The binder, a nanobody, covers a patch of β-strands and loops, edged by a short helix, on a bacterial ParB/Sulfiredoxin domain-containing protein. The patch mixes aromatic, polar and charged side chains.

Target sequence: MKFKDCFVGEDGNVWRASSLIKASKDFVVFSFDVSSVDQSEILRWKLVNLHDYLNHSRRVYDANLTTPIILRSDGYIMNGWHRVIKALYLKVKYLPAKQFKVDLEPDFSVEDSCSEEESI

Starting nanobody: EVQLQASGGGLVQAGGSLRLSCAASRSTIIIIAMGWYRQAPGKQRELVASISRPGNKMYPDSVKGRFAISRDNAENTVYLQMNSLKPEDTAVYYCNTRDSSGRDFWGQGTQVTVSS

Predicted starting complex, target first:
Amino acid sequence: MKFKDCFVGEDGNVWRASSLIKASKDFVVFSFDVSSVDQSEILRWKLVNLHDYLNHSRRVYDANLTTPIILRSDGYIMNGWHRVIKALYLKVKYLPAKQFKVDLEPDFSVEDSCSEEESI
Amino acid sequence: EVQLQASGGGLVQAGGSLRLSCAASRSTIIIIAMGWYRQAPGKQRELVASISRPGNKMYPDSVKGRFAISRDNAENTVYLQMNSLKPEDTAVYYCNTRDSSGRDFWGQGTQVTVSS
């Protein structure tokens, strides 16, 4: 079964959100300071038409802020950007977060079929 | 190798504030995270605050809203502002850095004592 929710790294490696969630199941949950996020990473999303804009807006609106976001070992957000956007909009100060100490091996490369998000 | 020099500990009454600082030696080593840990007698060392390379900050629930980490990237210096201190915050506080290869570097620790 193919999931659309993936993180695509700069090296072309891909992690499914389901793999990140499974591997982090028993991680300690910390409080992530939402004001500390580098918001320029959000602006890299390419919104080429109204459909893309509405899709992202719907995902923000539907986001569940009690679900922990997932960070790479260097602190980059791998899963939960729509939750971060919702928290910024609602002025929520903290989100639950988990962080890998040792990064998870990728699921596949960009040539494998995951819905690609264009990056800037 | 990164050398860490921490300062700012001491004795303070409950409800008081302290500010810790920790300077990392300059080197060619790329630091991906800096943080503060604490260890009370008979307990395991626990994370108190971290700041990652993109600037993302995390805290355990026991200190969120009372403690604030900040960093001066130009000086490789990390700070911990501790407000509304409680006797339960009494511990040795250690600064830490992590490099891109996953190595941890530790300071010598500084005692923080909060009297009731």

All structures and effects here come from computational prediction, and none has been confirmed by experiment. Residues are numbered sequentially along each chain, without an antibody numbering scheme. Every substitution is in the binder, and each mutant is built on and compared with the current lead, initially the starting nanobody.

## Tyrosine 59 to tryptophan

What does Y59→W do in CDR2?

Result: Predicted affinity falls sharply. Binder Y59 forms a backbone-to-backbone hydrogen bond with target S31 and rests against target Y94. The mutant cannot be placed reliably, perhaps because the larger ring fits poorly beside this backbone pairing.

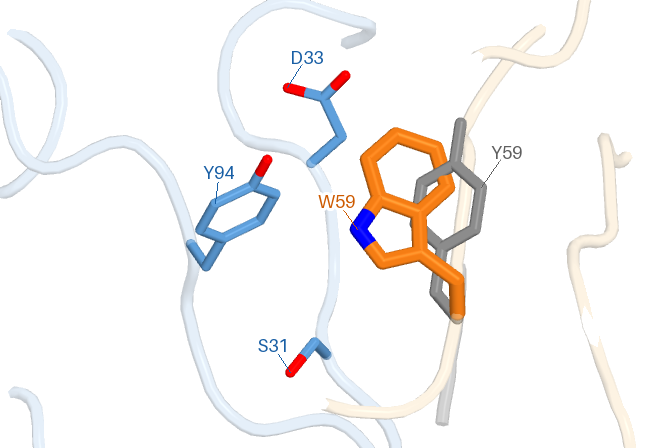
Y59→W near target S31, D33 and Y94, with the old side chain gray, the new one orange and target residues blue. Dashes in these pictures mark polar contacts in a single prediction; a bond that most other predictions lack is treated as absent in the text.

## Alanine 33

How does A33→N in CDR1 fare?

Result: The modelled interaction gets stronger. Alanine has no steady target contact, and asparagine only grazes target Q99. However, binder R53 gains a backbone hydrogen bond with target D74, so the benefit may come indirectly from settling CDR2. This mutant becomes the current lead.

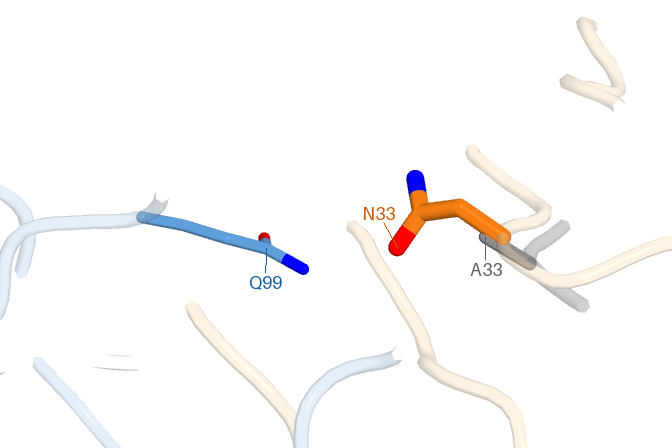
A33→N beside target Q99.

## Proline 54 and glycine 55

What follows from P54→S + G55→L in CDR2?

Result: The pair is predicted to diminish binding. Proline lies against target G75, whereas serine only brushes D74, G75 and Y76. Leucine, like glycine, hardly reaches target S36. Binder S52 gains a hydrogen bond to the target's D74 backbone, but binder R53 loses its own. Proline and glycine often shape turns, so either replacement could disturb this loop.

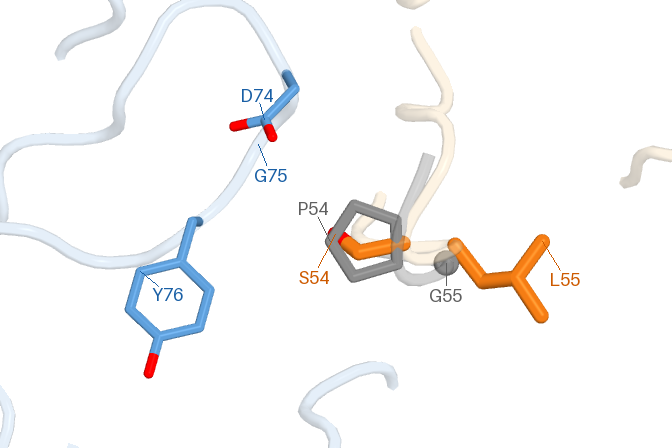
P54→S + G55→L near target D74, G75 and Y76.

## Glycine 55

What about G55→I alone?

Result: The modelled interaction gets much weaker. Isoleucine still only skims target S36, while the binder shifts and its P54 leaves target G75. Both bulky replacements at 55 add no real contact, suggesting that the turn needs glycine's small size or backbone freedom.

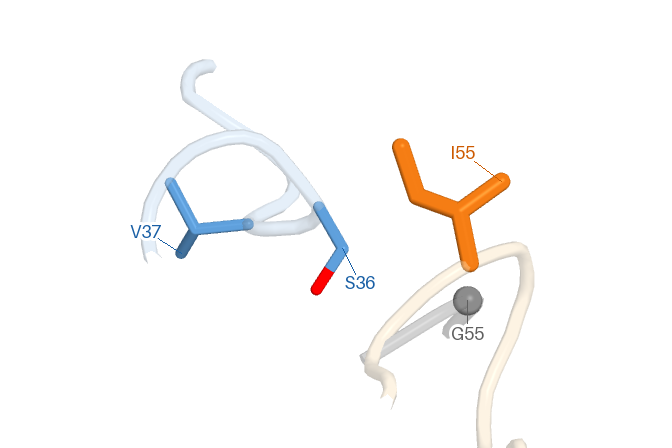
G55→I near target S36 and V37.

## Tyrosine 59 to asparagine

How does the smaller side chain of Y59→N compare?

Result: Predicted affinity drops steeply, and no dependable binding arrangement emerges. Asparagine could in principle keep tyrosine's backbone bond to target S31, so the side chain probably helps hold this segment in place.

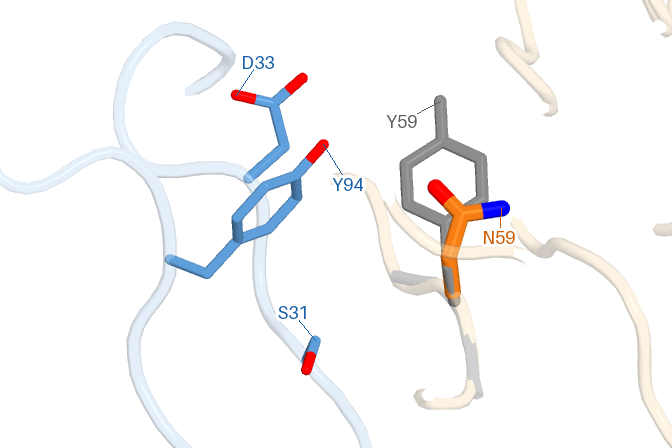
Y59→N laid onto the lead's pose, near target S31, D33 and Y94.

## Isoleucine 32

What happens with I32→R in CDR1?

Result: It is predicted to diminish binding greatly. Isoleucine sits against target S73 and D74. Arginine forms a salt bridge with D74 but also approaches the like-charged target R72. Binder N33 gains a hydrogen bond to the S73 backbone, while binder R53 loses its backbone bond to D74 and P54 leaves target G75. The salt bridge apparently cannot repay the disruption of CDR2.

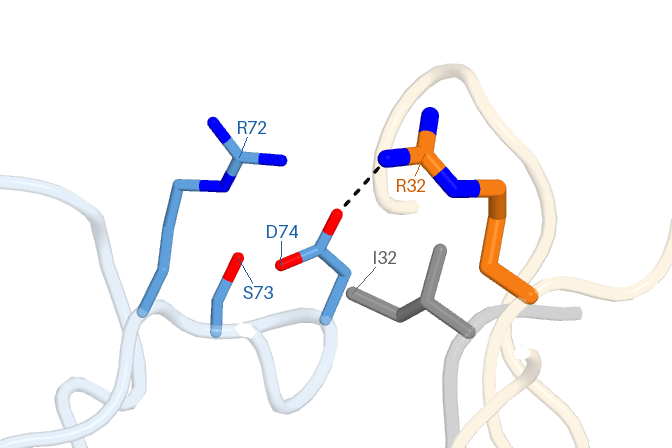
I32→R near target R72, S73 and D74.

## Arginine 53

Does R53→K in CDR2 make a difference?

Result: Predicted affinity is essentially unchanged. Lysine keeps both the positive charge and the backbone hydrogen bond with target D74, so arginine's particular head group seems dispensable. The current lead keeps R53.

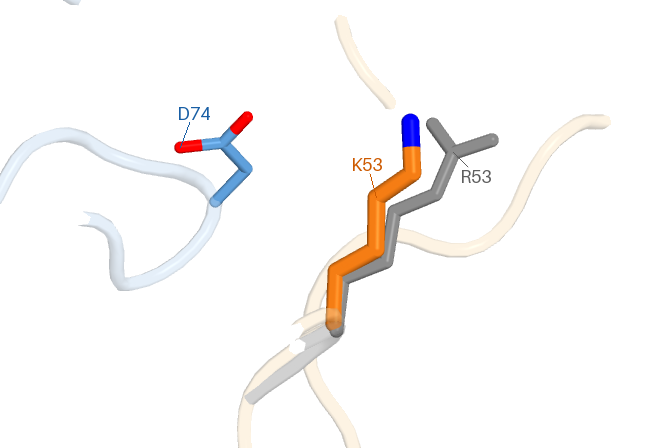
R53→K beside target D74.

## Lysine 57 and arginine 98

What is the effect of K57→Q + R98→H, in CDR2 and CDR3?

Result: The modelled interaction weakens greatly. Glutamine preserves lysine's backbone bonds to target D33 and S36 and still leans on S36. Histidine loses arginine's contact with target K101, and binder N33 gains a bond to the target's S73 backbone. The K101 contact may be useful despite the like charges, or removing positive charge may hurt near the target's aspartates. The pair cannot separate these explanations.

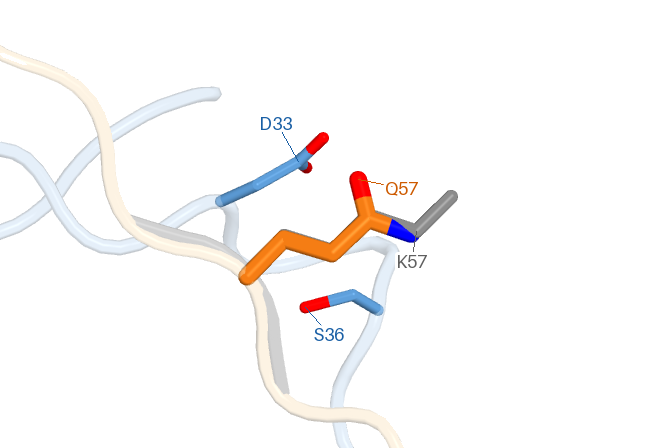
K57→Q near target D33 and S36.

## Methionine 58

How does M58→L in CDR2 fare?

Result: It is predicted to boost binding. Methionine contacts target F30, F32 and Q99; leucine contacts F32, Q99 and now L71. Binder R53 also settles against target D74. A branched, less flexible side chain plausibly fits this hydrophobic patch better. The current lead now carries A33→N + M58→L.

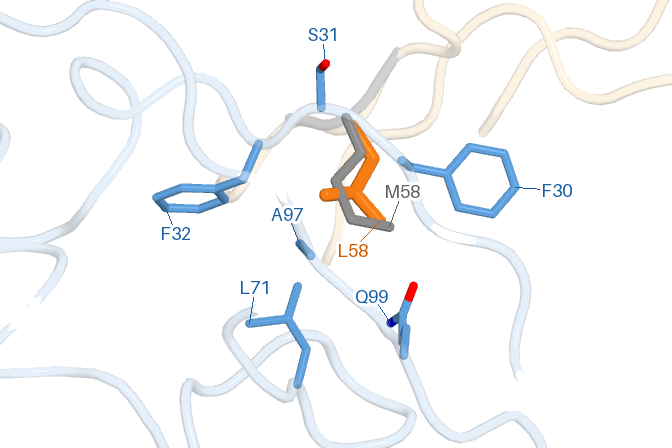
M58→L among target F30, F32, L71 and Q99.

## Leucine 58

What does L58→R do at the same position?

Result: Predicted affinity falls a long way, and the binder's placement becomes uncertain. Leucine nestles among target F32, L71 and Q99, where burying a long, charged side chain would probably be costly.

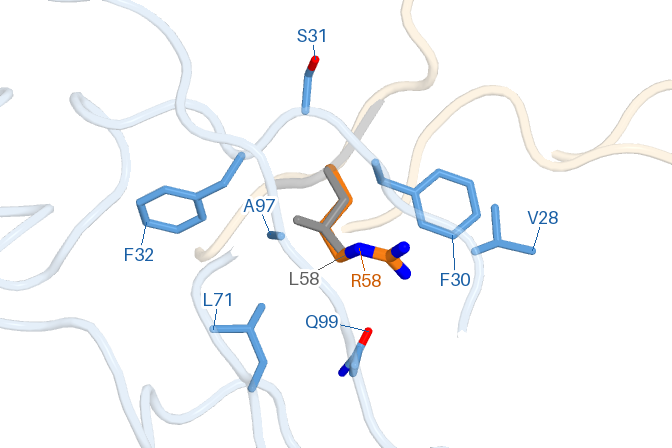
L58→R laid onto the lead's pose, near target F30, F32, L71 and Q99.

## Serine 52 and arginine 53

What comes of S52→A + R53→I in CDR2?

Result: The modelled interaction gets far weaker, with no trustworthy pose. Serine only grazes target D74 and G75. In this lead, arginine lies against D74 and holds it by a salt bridge and a backbone bond, despite nearby target R72. Since lysine is tolerated at 53, losing the charge is a plausible cause, though neither substitution is tested alone.

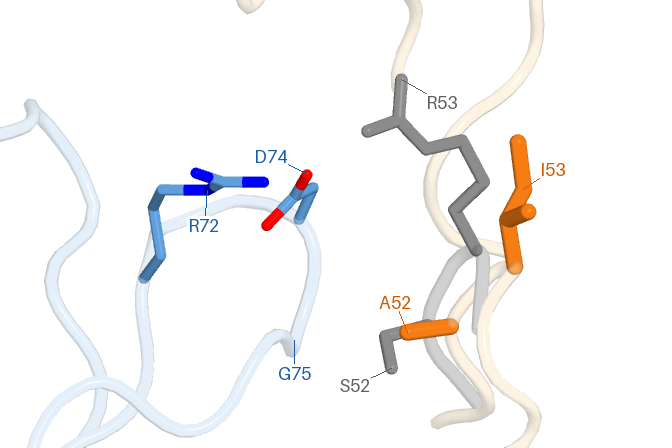
S52→A + R53→I near target R72, D74 and G75.

## Tyrosine 59 to arginine

How does Y59→R compare with the current lead?

Result: It is predicted to diminish binding severely, leaving the complex poorly defined. Tyrosine pairs with the backbone of target S31 and touches target Y94. Larger, smaller and charged replacements all fall short, which suggests that its particular shape matters.

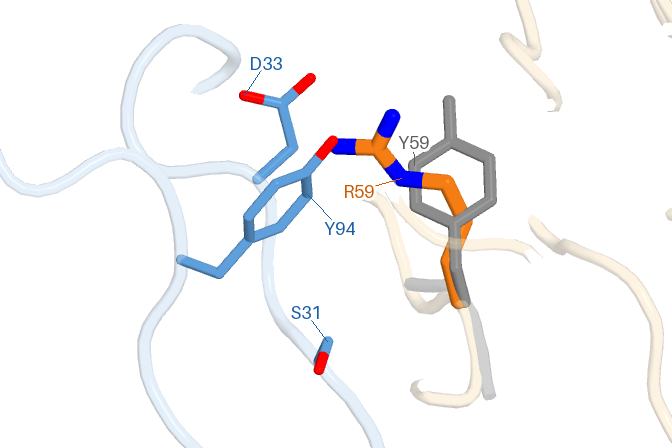
Y59→R laid onto the lead's pose, near target S31, D33 and Y94.

## Isoleucine 32 and lysine 57

What follows from I32→K + K57→Q?

Result: Predicted affinity falls markedly. Lysine at 32 touches target D74 but gives up isoleucine's contact with S73, while glutamine at 57 retains the contacts with target D33 and S36. Binder N33 bonds to the S73 backbone, and binder R53 loses its backbone bond and close fit with D74. The echo of I32→R suggests that a long cation at 32 displaces R53, but K57→Q may contribute too.

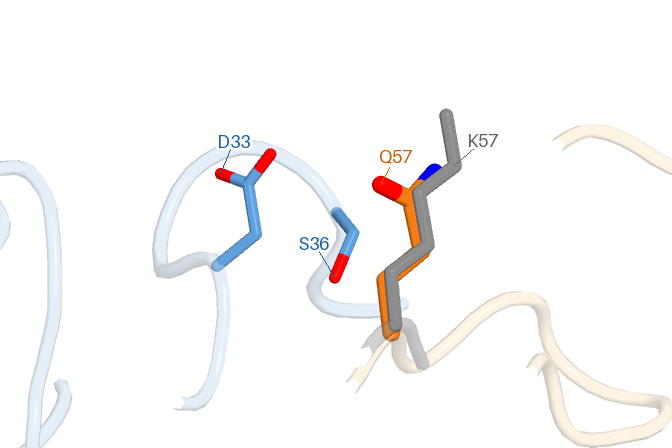
K57→Q beside target D33 and S36.

## Asparagine 56 to aspartate

What does N56→D do in CDR2?

Result: The modelled interaction becomes much weaker, and the binder finds no convincing position. Asparagine rests on target F32 and hydrogen-bonds to the target's G75 backbone. Aspartate is similar in size, so placing a charge against this ring and backbone is the likely problem.

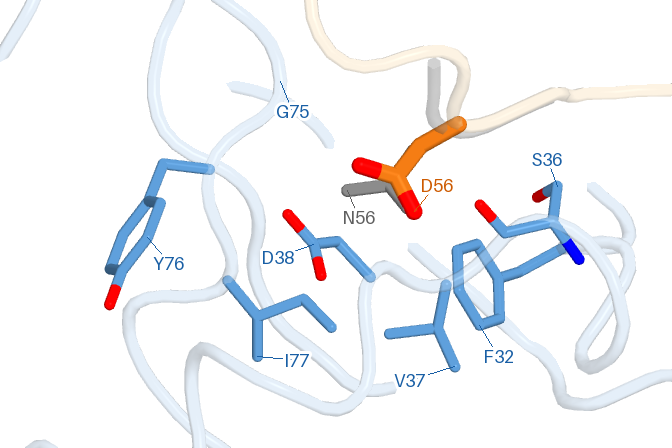
N56→D laid onto the lead's pose, near target F32, D38 and G75.

## Leucine 58 and tyrosine 59

How do the opposite charges of L58→R + Y59→E fare together?

Result: Predicted affinity drops heavily, again without a reliable pose. The pair removes leucine from target F32 and L71 and tyrosine from beside target S31 and Y94. L58→R is damaging alone, and glutamate offers no rescue.

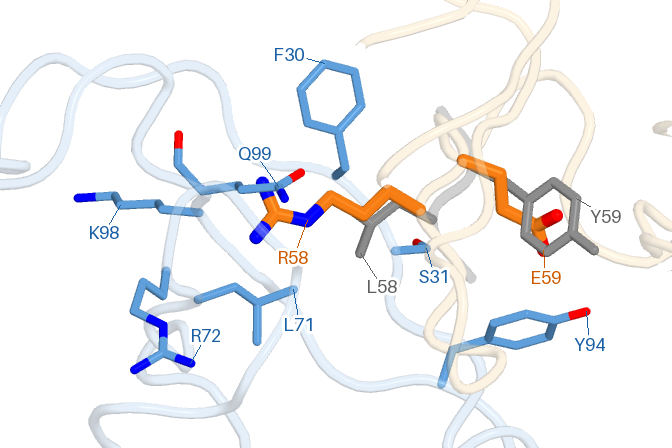
L58→R + Y59→E laid onto the lead's pose, near target F30, S31, L71 and Y94.

## Asparagine 56 to lysine

What about a positive charge, N56→K?

Result: This is predicted to diminish binding strongly, and the docking is uncertain. The space asparagine occupies between target F32 and G75 seems to suit neither charge, and lysine's length may add crowding.

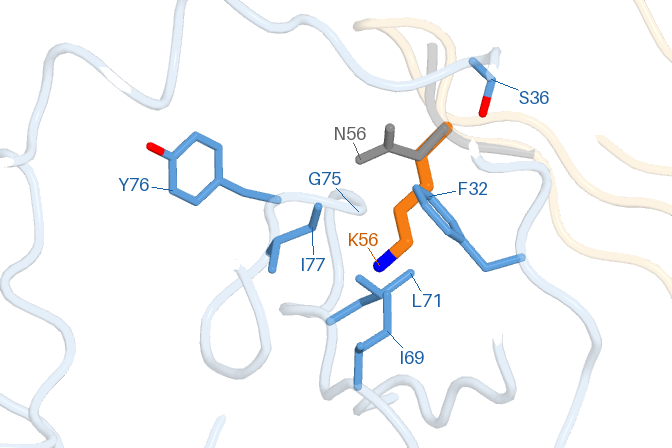
N56→K laid onto the lead's pose, near target F32, L71 and G75.

## Serine 52 and asparagine 56

What is the effect of S52→A + N56→A?

Result: Predicted affinity rises. Binder A56 gives up the hydrogen bond but fits against target F32 and G75. Binder A52, like serine, only brushes target D74 and G75, and now Q99 too. Binder R53 moves away from target R72 and loosens against D74, while binder K64 lies less closely on target S31. Small nonpolar residues may seat the loop better, though neither can take the credit alone. Both join the current lead.

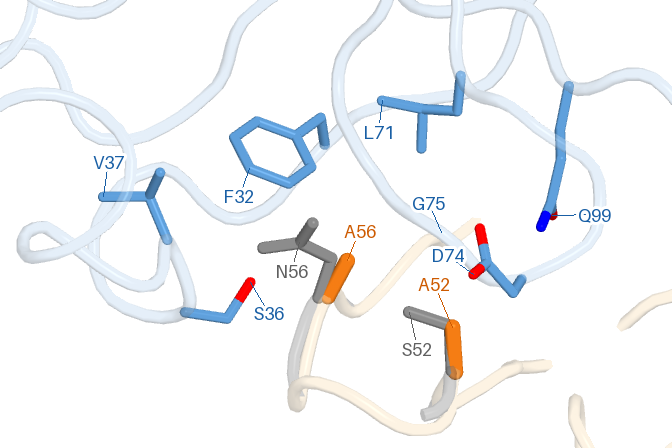
S52→A + N56→A near target F32, D74, G75 and Q99.

## Serine 101

What does S101→R do in CDR3?

Result: The modelled interaction gets far weaker, and no dependable pose remains. Binder S101 only grazes target V102, so its contacts do not explain the loss.

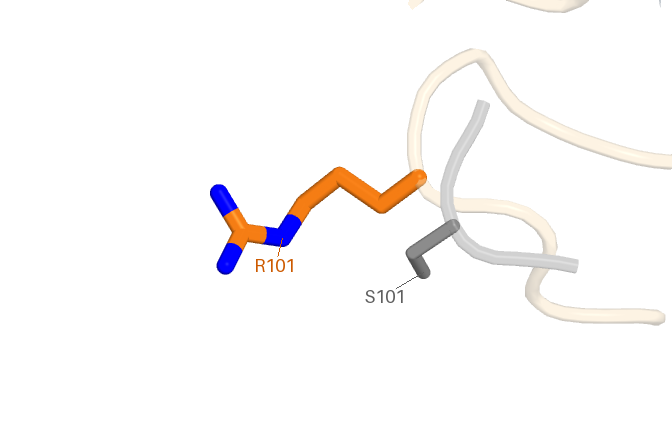
S101→R laid onto the lead's pose, with no target residue close enough to draw.

## What the target wants

The best design carries A33→N + S52→A + N56→A + M58→L. Its modelled interaction is much stronger than the starting nanobody's, and its interface is predicted with confidence.

Final sequence: EVQLQASGGGLVQAGGSLRLSCAASRSTIIIINMGWYRQAPGKQRELVASIARPGAKLYPDSVKGRFAISRDNAENTVYLQMNSLKPEDTAVYYCNTRDSSGRDFWGQGTQVTVSS

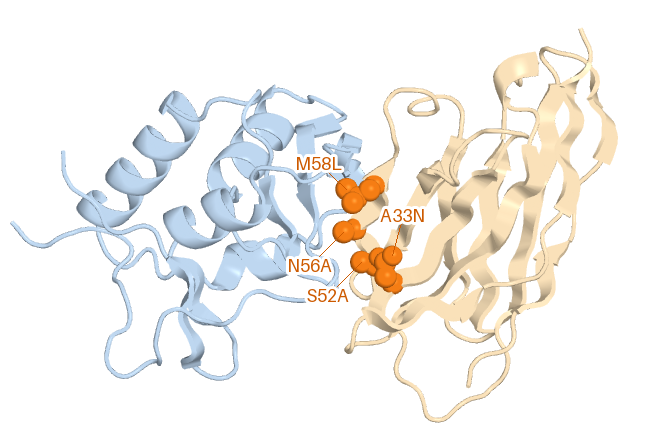
The final complex, with the target pale blue, the binder pale orange and side chains that differ from the start as orange spheres.

The predictions favor an interface carried by CDR2 and the adjoining framework. Binder K57 and Y59 pair with the backbone of target D33 and S31. Between them, leucine at 58 suits the patch of target F30, F32, L71 and Q99, while a small neutral residue at 56 fits against F32 and G75. Binder L47 and P60 cover target F30, and D61, K64 and G65 engage target S31 and Y94. In CDR3, R98 contacts target K101 and D104 forms a salt bridge with it.

Around the target's S73–G75 loop, the predictions favor a binder with isoleucine at 32, asparagine at 33, arginine or lysine at 53, and the P54–G55 turn intact, with alanine at 52 accompanying alanine at 56. They disfavor replacing binder Y59, adding bulk at 55, putting either charge at 56, or putting a long positive side chain at 32, 58 or 101.